User: My target is a bacterial DUF4258 domain-containing protein, possibly just one domain of it.

Target: MPHFDFIWTPENIAHILEHGVSLEEAEDVVCFPDFTSTNSRNGRKLAYGEAATGKYLKVVYEFVDEITIYVVTAFEPEPEF

Starting nanobody: QVQLVESGGGLVQPGGSLRLSCAASGFDSSFFSSLIIGWFRQAPGQGLEAVAAIMPQEDYPYYADSVKGRFTISRDNSKNTLYLQMNSLRAEDTAVYYCAAFGTSRRRSKNRQDYWGQGTLVTVSS

Predicted complex (target, then binder):
């Protein structure tokens, strides 16, 4: 597994905390996703997976360079039928 | 055994000042200096807002646009204490203010923990 560097700032910390997601949970999912995709409209990356705490998350992130990640937001997605 | 304890909150009139303190205990000083540490606030019915923070190995603090020029964050690493000087207070600064610290580990680690104080209420009202 590649090692990622995470950039945490007060802004993105506050964003994910507002959704009830910890920094560790977001990092878990980016590092060990069930699957990933790319938003075709803005090029941002998406990771979906279960954090070690058992939460199932959607994490929106960007690569700053080949190994450096900026987490834009993270939340528990709404269930869909 | 790790604790962050805020103090200095209270009732103040618009235009007034308050100084918040956050005493960190149970940290050694090298671990304390490796954390993102700062002040976050939450007004009733609102989401959490980052107010000011100090990044590891960076001396230039972060400030929210809403507080620039009015608030000053500082840290005394010898006392493991974080301060927030709040000047020219406005009604919209009314909130519970939390001291918080976050690890910046790049890998999964059993020692990566977030630390929060219990909060101190600041009320700005006539």
């Amino acid at each position: 597994m590649p090692h990622f560097d995470f950039i945490w700032t007060p802004e993105n910390i506050a964003h994910i905390l507002e959704h009830g997601v910890s920094l560790e949970e977001a990092e878990d999912v980016v590092c060990f996703p069930d699957f990933t995709s790319t938003n075709s409209r803005n090029g941002r990356k998406l990771a979906y997976g279960e954090a070690a705490t058992g939460k199932y998350l959607k994490v929106v992130y960007e690569f700053v360079d080949e190994i450096t990640i900026y987490v834009v937001t993270a939340f528990e997605p709404e269930p869909e039928f | 055994q790790v604790q962050l304890v805020e103090s200095g909150g209270g009732l103040v009139q618009p235009g007034g000042s308050l100084r918040l303190s956050c005493a960190a205990s149970g940290f050694d000083s090298s671990f304390f200096s490796s954390l993102i540490i700062g002040w976050f606030r939450q007004a009733p019915g609102q989401g959490l807002e980052a107010v000011a923070a100090i990044m590891p190995q960076e001396d230039y603090p972060y400030y929210a646009d809403s507080v620039k020029g009015r608030f000053t964050i500082s840290r005394d690493n010898s006392k493991n204490t974080l301060y927030l000087q709040m000047n020219s207070l406005r009604a919209e600064d009314t909130a519970v203010y939390y001291c918080a610290a976050f690890g910046t580990s790049r890998r999964r680690s059993k020692n990566r923990q977030d630390y929060w104080g219990q909060g101190t209420l600041v009320t700005v009202s006539s």

Which site are we considering?

Reply: A largely helical surface, where the target's W8, P10, I13, A14, L17 and L23 lie among acidic residues. Numbering is sequential along each chain, without an antibody scheme. All structures and effects on binding here are computed, not measured.

User: I need a binder at least as good as the start. Does Y62L in CDR2 with F102Y in CDR3 clear that bar?

Reply: The start has no reliable pose, so its contacts are unknown. This variant is predicted to fall short. It cannot be placed either, leaving the loss unexplained.

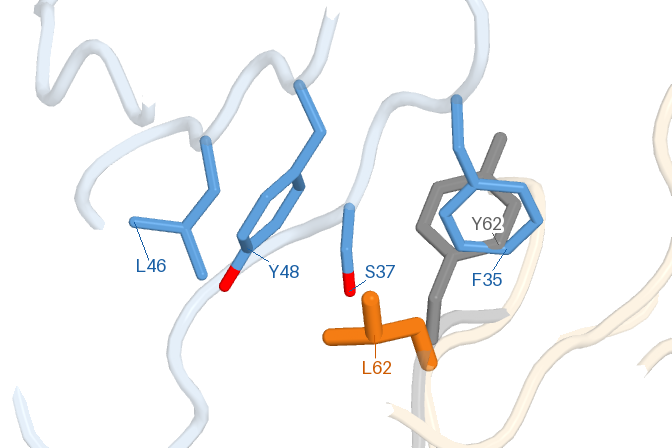
Y62L near target F35, S37, L46 and Y48, with the old binder overlaid on the new pose (old side chain gray, new orange, target blue). Only one of the repeated predictions is pictured each time, with dashes for its possible hydrogen bonds; some don't hold up in repeat predictions, and the text doesn't count them.

User: What consequence do I36W in CDR1 and S105Y, R108V and D114F in CDR3 have?

Reply: Predicted binding becomes weaker. With no dependable pose, none of the four can be singled out.

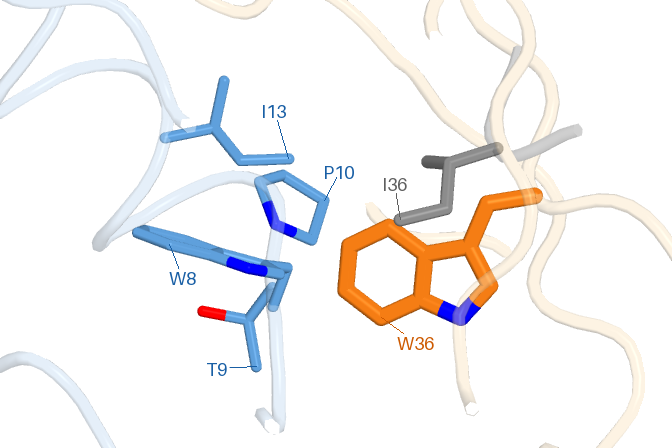
I36W beside target W8, T9, P10 and I13.

User: After Y62G and CDR3's R106W, does it bind more or less avidly?

Reply: Less avidly, the prediction suggests, again without trustworthy contacts to explain why.

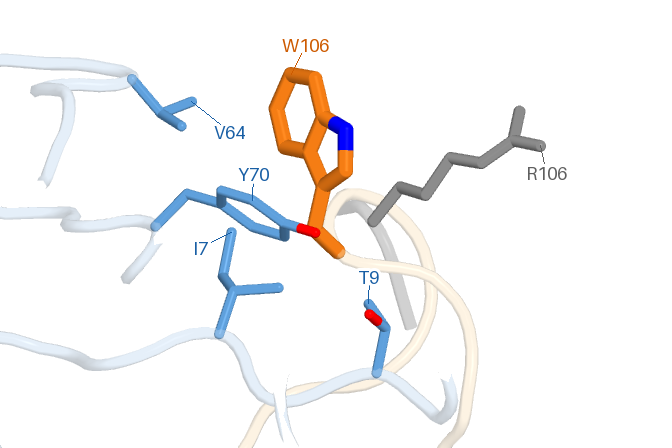
R106W near target I7, T9, V64 and Y70, with the old binder overlaid on the new pose.

User: What are A53V in CDR2 and F102L, R106N and R107N in CDR3 likely to do?

Reply: Likely nothing. Computed binding is about the same and the pose stays uncertain, so the start remains the baseline.

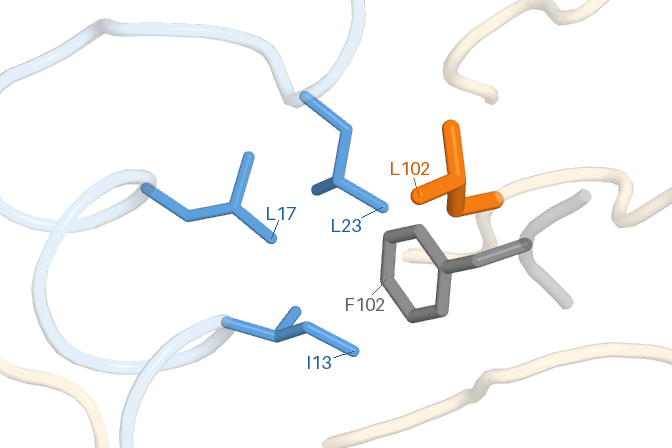
F102L beside target I13, L17 and L23.

User: Does P61T in CDR2, with S109P, K110G and N111S in CDR3, at least match the baseline?

Reply: Yes, it is predicted to surpass it, and becomes the new baseline. A pose emerges: P109 rests against target C31 and F32, G110 grazes target E24, and T61 and S111 make no consistent contact. Proline and glycine may reshape CDR3 favorably, but this round isolates no change.

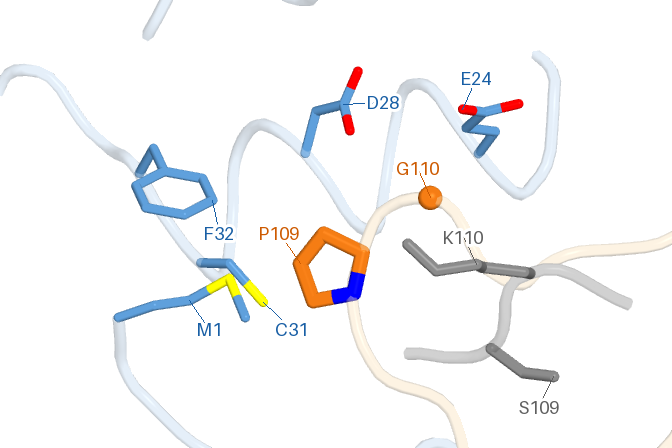
S109P and K110G near target E24, C31 and F32, with the old binder overlaid on the new pose.

User: What consequence do R106Y and R112S in CDR3 have?

Reply: R106 forms a salt bridge with target D5, while R112 forms one with target E27 and lies against L23 and E24. Modelled binding becomes weaker and the pose uncertain, plausibly because both charge pairs are removed.

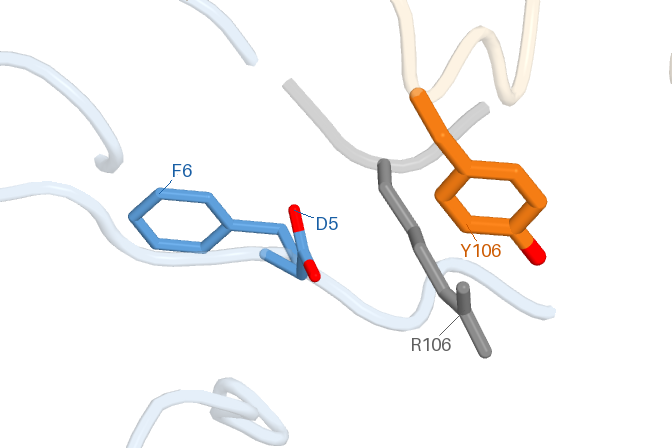
R106Y near target D5 and F6, overlaid on the baseline pose.

User: After F102T, does it bind more or less avidly?

Reply: F102 sits against target I13, L17 and L23. The variant is predicted to bind far less avidly, with no reliable pose. Threonine is probably too small and polar to cover this hydrophobic patch.

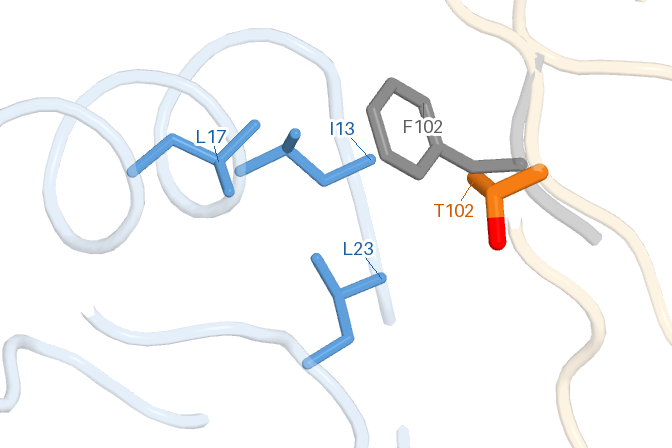
F102T near target I13, L17 and L23, overlaid on the baseline pose.

User: What are Y62R, R108Y, P109G and R112Y likely to do?

Reply: Y62 covers target P10, E11 and A14, R108 hydrogen-bonds to target H3, P109 meets target C31 and F32, and R112 pairs with target E27. The changes are expected to diminish binding greatly. The pose becomes uncertain, and with so many contacts disturbed, blame cannot be assigned.

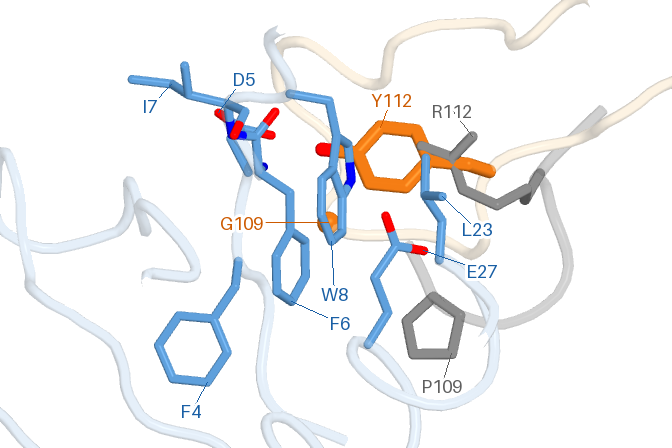
R112Y and P109G near target F4 through W8, L23 and E27, overlaid on the baseline pose.

User: Does R112Y alone, replacing the partner of target E27, clear the bar?

Reply: No, it is predicted to fall short, with no dependable pose. Tyrosine offers bulk without positive charge, suggesting that the salt bridge matters. The drop is smaller than last round's, so the other changes probably contributed there.

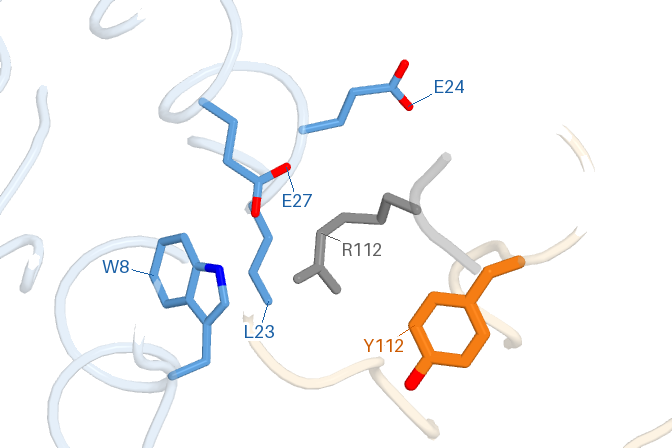
R112Y near target W8, L23, E24 and E27, overlaid on the baseline pose.

User: What consequence does R112K with D114Y have?

Reply: R112 pairs with target E27, while D114, also in CDR3, only brushes target L23. Computed binding becomes much weaker and the pose unclear. Lysine keeps the charge, so arginine's reach and shape may matter, or Y114 may be responsible.

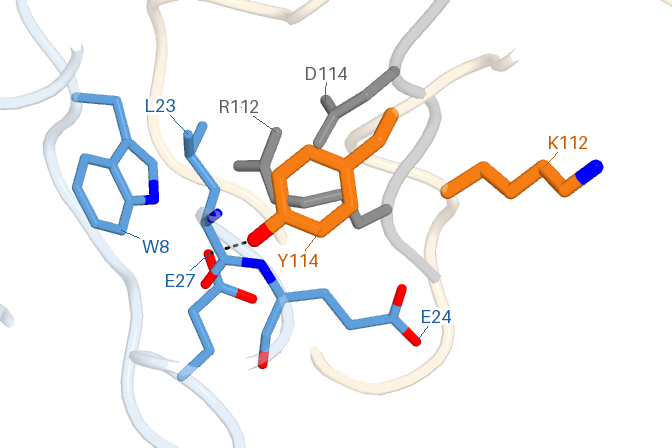
R112K and D114Y beside target W8, L23, E24 and E27.

User: After R107L, does it bind more or less avidly?

Reply: R107 lightly touches target F4, D5, F6 and E27. Predicted binding looks unchanged, so the baseline keeps arginine. L107 makes a backbone hydrogen bond to target H3, I36 gains contact with target W8, and R106 switches its salt bridge from target D5 to E27. The R107 side chain seems dispensable.

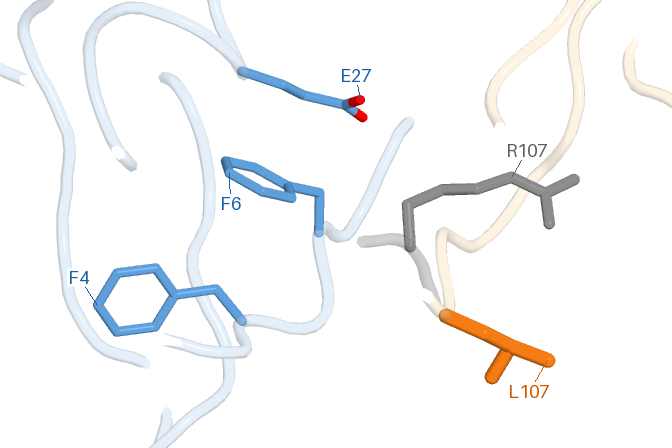
R107L beside target F4, F6 and E27.

User: What are M55F and Y60N in CDR2 likely to do?

Reply: Both existing residues lean on target P10, and Y60 also touches and hydrogen-bonds to target E11. The pair is expected to diminish binding sharply, leaving no reliable pose. A rigid ring at 55 may crowd target P10, though Y60N could also contribute.

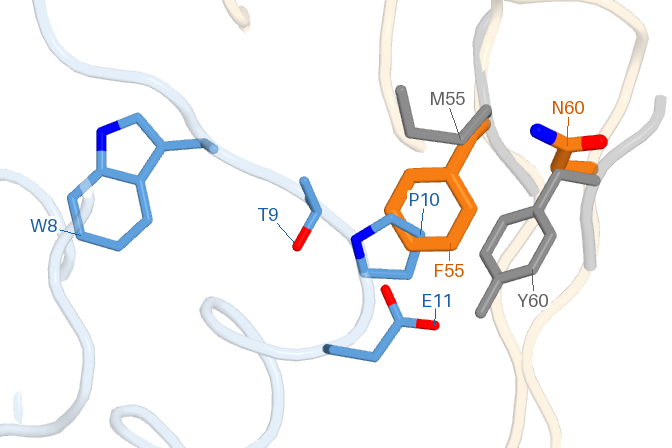
M55F and Y60N near target W8, T9, P10 and E11, overlaid on the baseline pose.

User: Does Y60H with R108F at least match the baseline?

Reply: Y60 and R108 hydrogen-bond to target E11 and H3, respectively. The variant is predicted to surpass the baseline, and both changes carry forward. H60 keeps the bond to target E11 and contact with P10, while F108 rests on target H3 without a hydrogen bond. A smaller ring at 60 or aromatic packing at 108 could be helping.

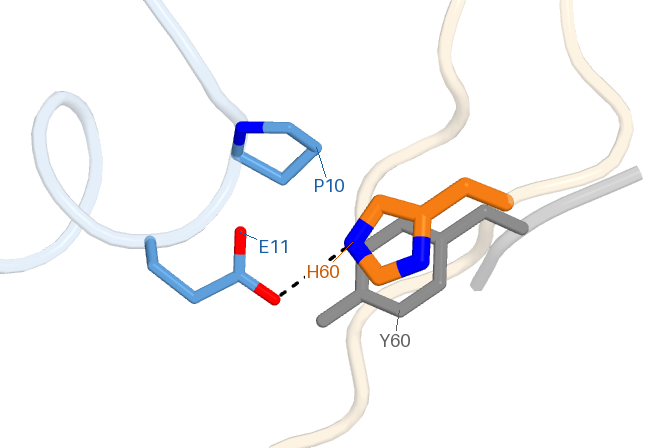
Y60H beside target P10 and E11.

User: What consequence does M55N have?

Reply: M55 lies against target P10. Predicted binding becomes stronger, and the change joins the baseline. N55 still meets that proline, and the binder's framework A50 gains contact with target E18. The shorter side chain may let the nanobody settle closer.

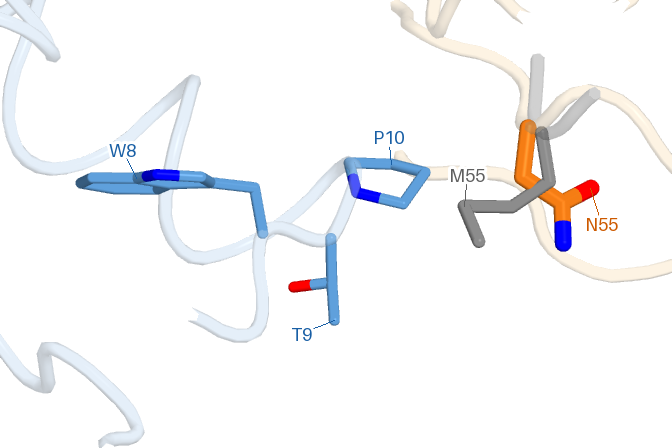
M55N beside target W8, T9 and P10.

User: After I36T and N55Y, does it bind more or less avidly?

Reply: I36 nestles against target W8, T9, P10 and I13, and N55 shares that proline. The variant is predicted to bind far less avidly and cannot be placed reliably. A ring at 55 again accompanies a large loss, although threonine may also weaken the hydrophobic packing at 36.

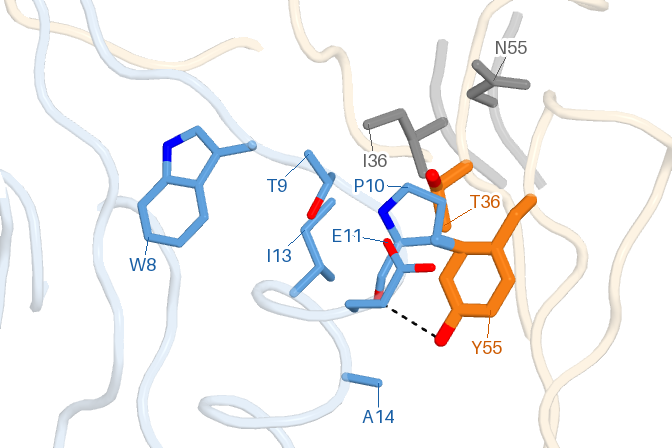
I36T and N55Y beside target W8, T9, P10, E11, I13 and A14.

User: What are F31E in CDR1 and H60D likely to do?

Reply: The binder's F31 has no lasting target contact, while H60 touches target P10 and hydrogen-bonds to E11. The pair is expected to enhance binding, and both carry forward. E31 makes no steady contact either, and D60 retains only target P10. The contacts do not explain the gain, but that hydrogen bond appears unnecessary.

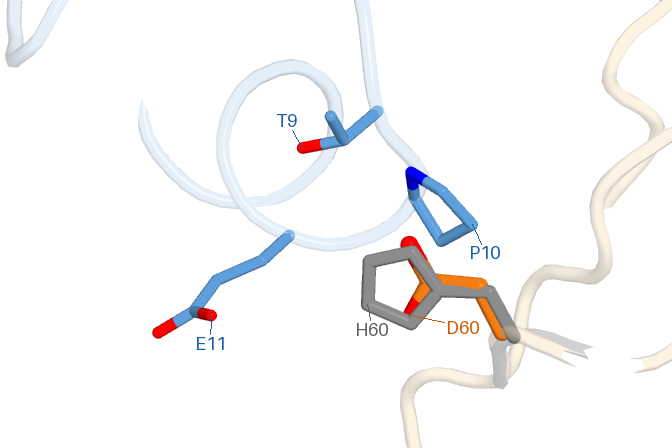
H60D beside target T9, P10 and E11.

User: Does S34N in CDR1 with R112W clear the bar?

Reply: S34 has no regular target partner, while R112 spans target L23, E24 and E27. The variant is predicted to fall short. N34 gains no partner, W112 touches target E24 and E27 but loses L23 and the salt bridge, and I36 loses target W8. The missing charge is a likely cause, though it is not isolated here.

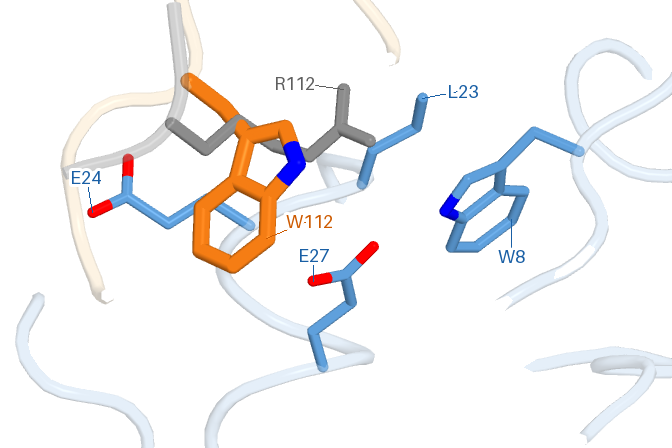
R112W beside target W8, L23, E24 and E27.

User: Which design is best overall?

Reply: The one carrying F31E, M55N, Y60D, P61T, R108F, S109P, K110G and N111S. Its predicted binding is far better than the start's, with moderate confidence in the modelled interface.

Final sequence: QVQLVESGGGLVQPGGSLRLSCAASGFDSSEFSSLIIGWFRQAPGQGLEAVAAINPQEDDTYYADSVKGRFTISRDNSKNTLYLQMNSLRAEDTAVYYCAAFGTSRRFPGSRQDYWGQGTLVTVSS

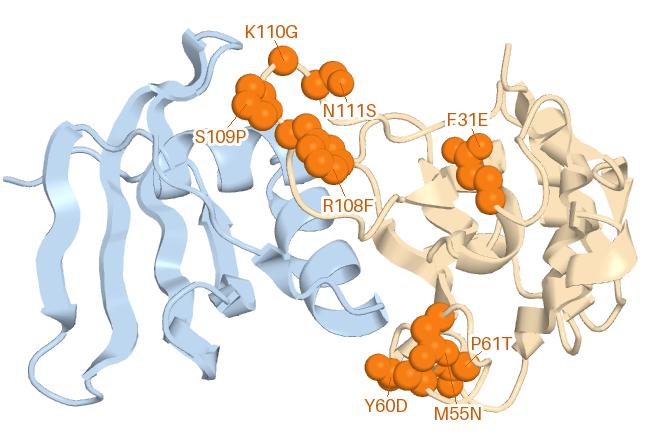
The final complex, with the target pale blue, the binder pale orange and side chains that differ from the start as orange spheres.

User: What does this target want from a binder?

Reply: The predictions favor a hydrophobic center with positive charge alongside. The binder's I36 covers target W8, P10 and I13, F102 covers target I13, L17 and L23, and Y62 covers target P10, E11 and A14. Framework F40 and W116 meet target L17, and A50 meets target A14 and E18, though these three binder positions are untested. Arginines at 106 and 112 pair with target D5 and E27, with firmer evidence for 112. Near target P10, compact residues such as N55 and D60 are favored, and the pose first emerges with the group of changes that includes P109 and G110.

The predictions argue against a small polar residue at 102 and against replacing R112. More tentatively, since these changes come with others, they disfavor aromatic rings at 55 and replacing I36 or Y62.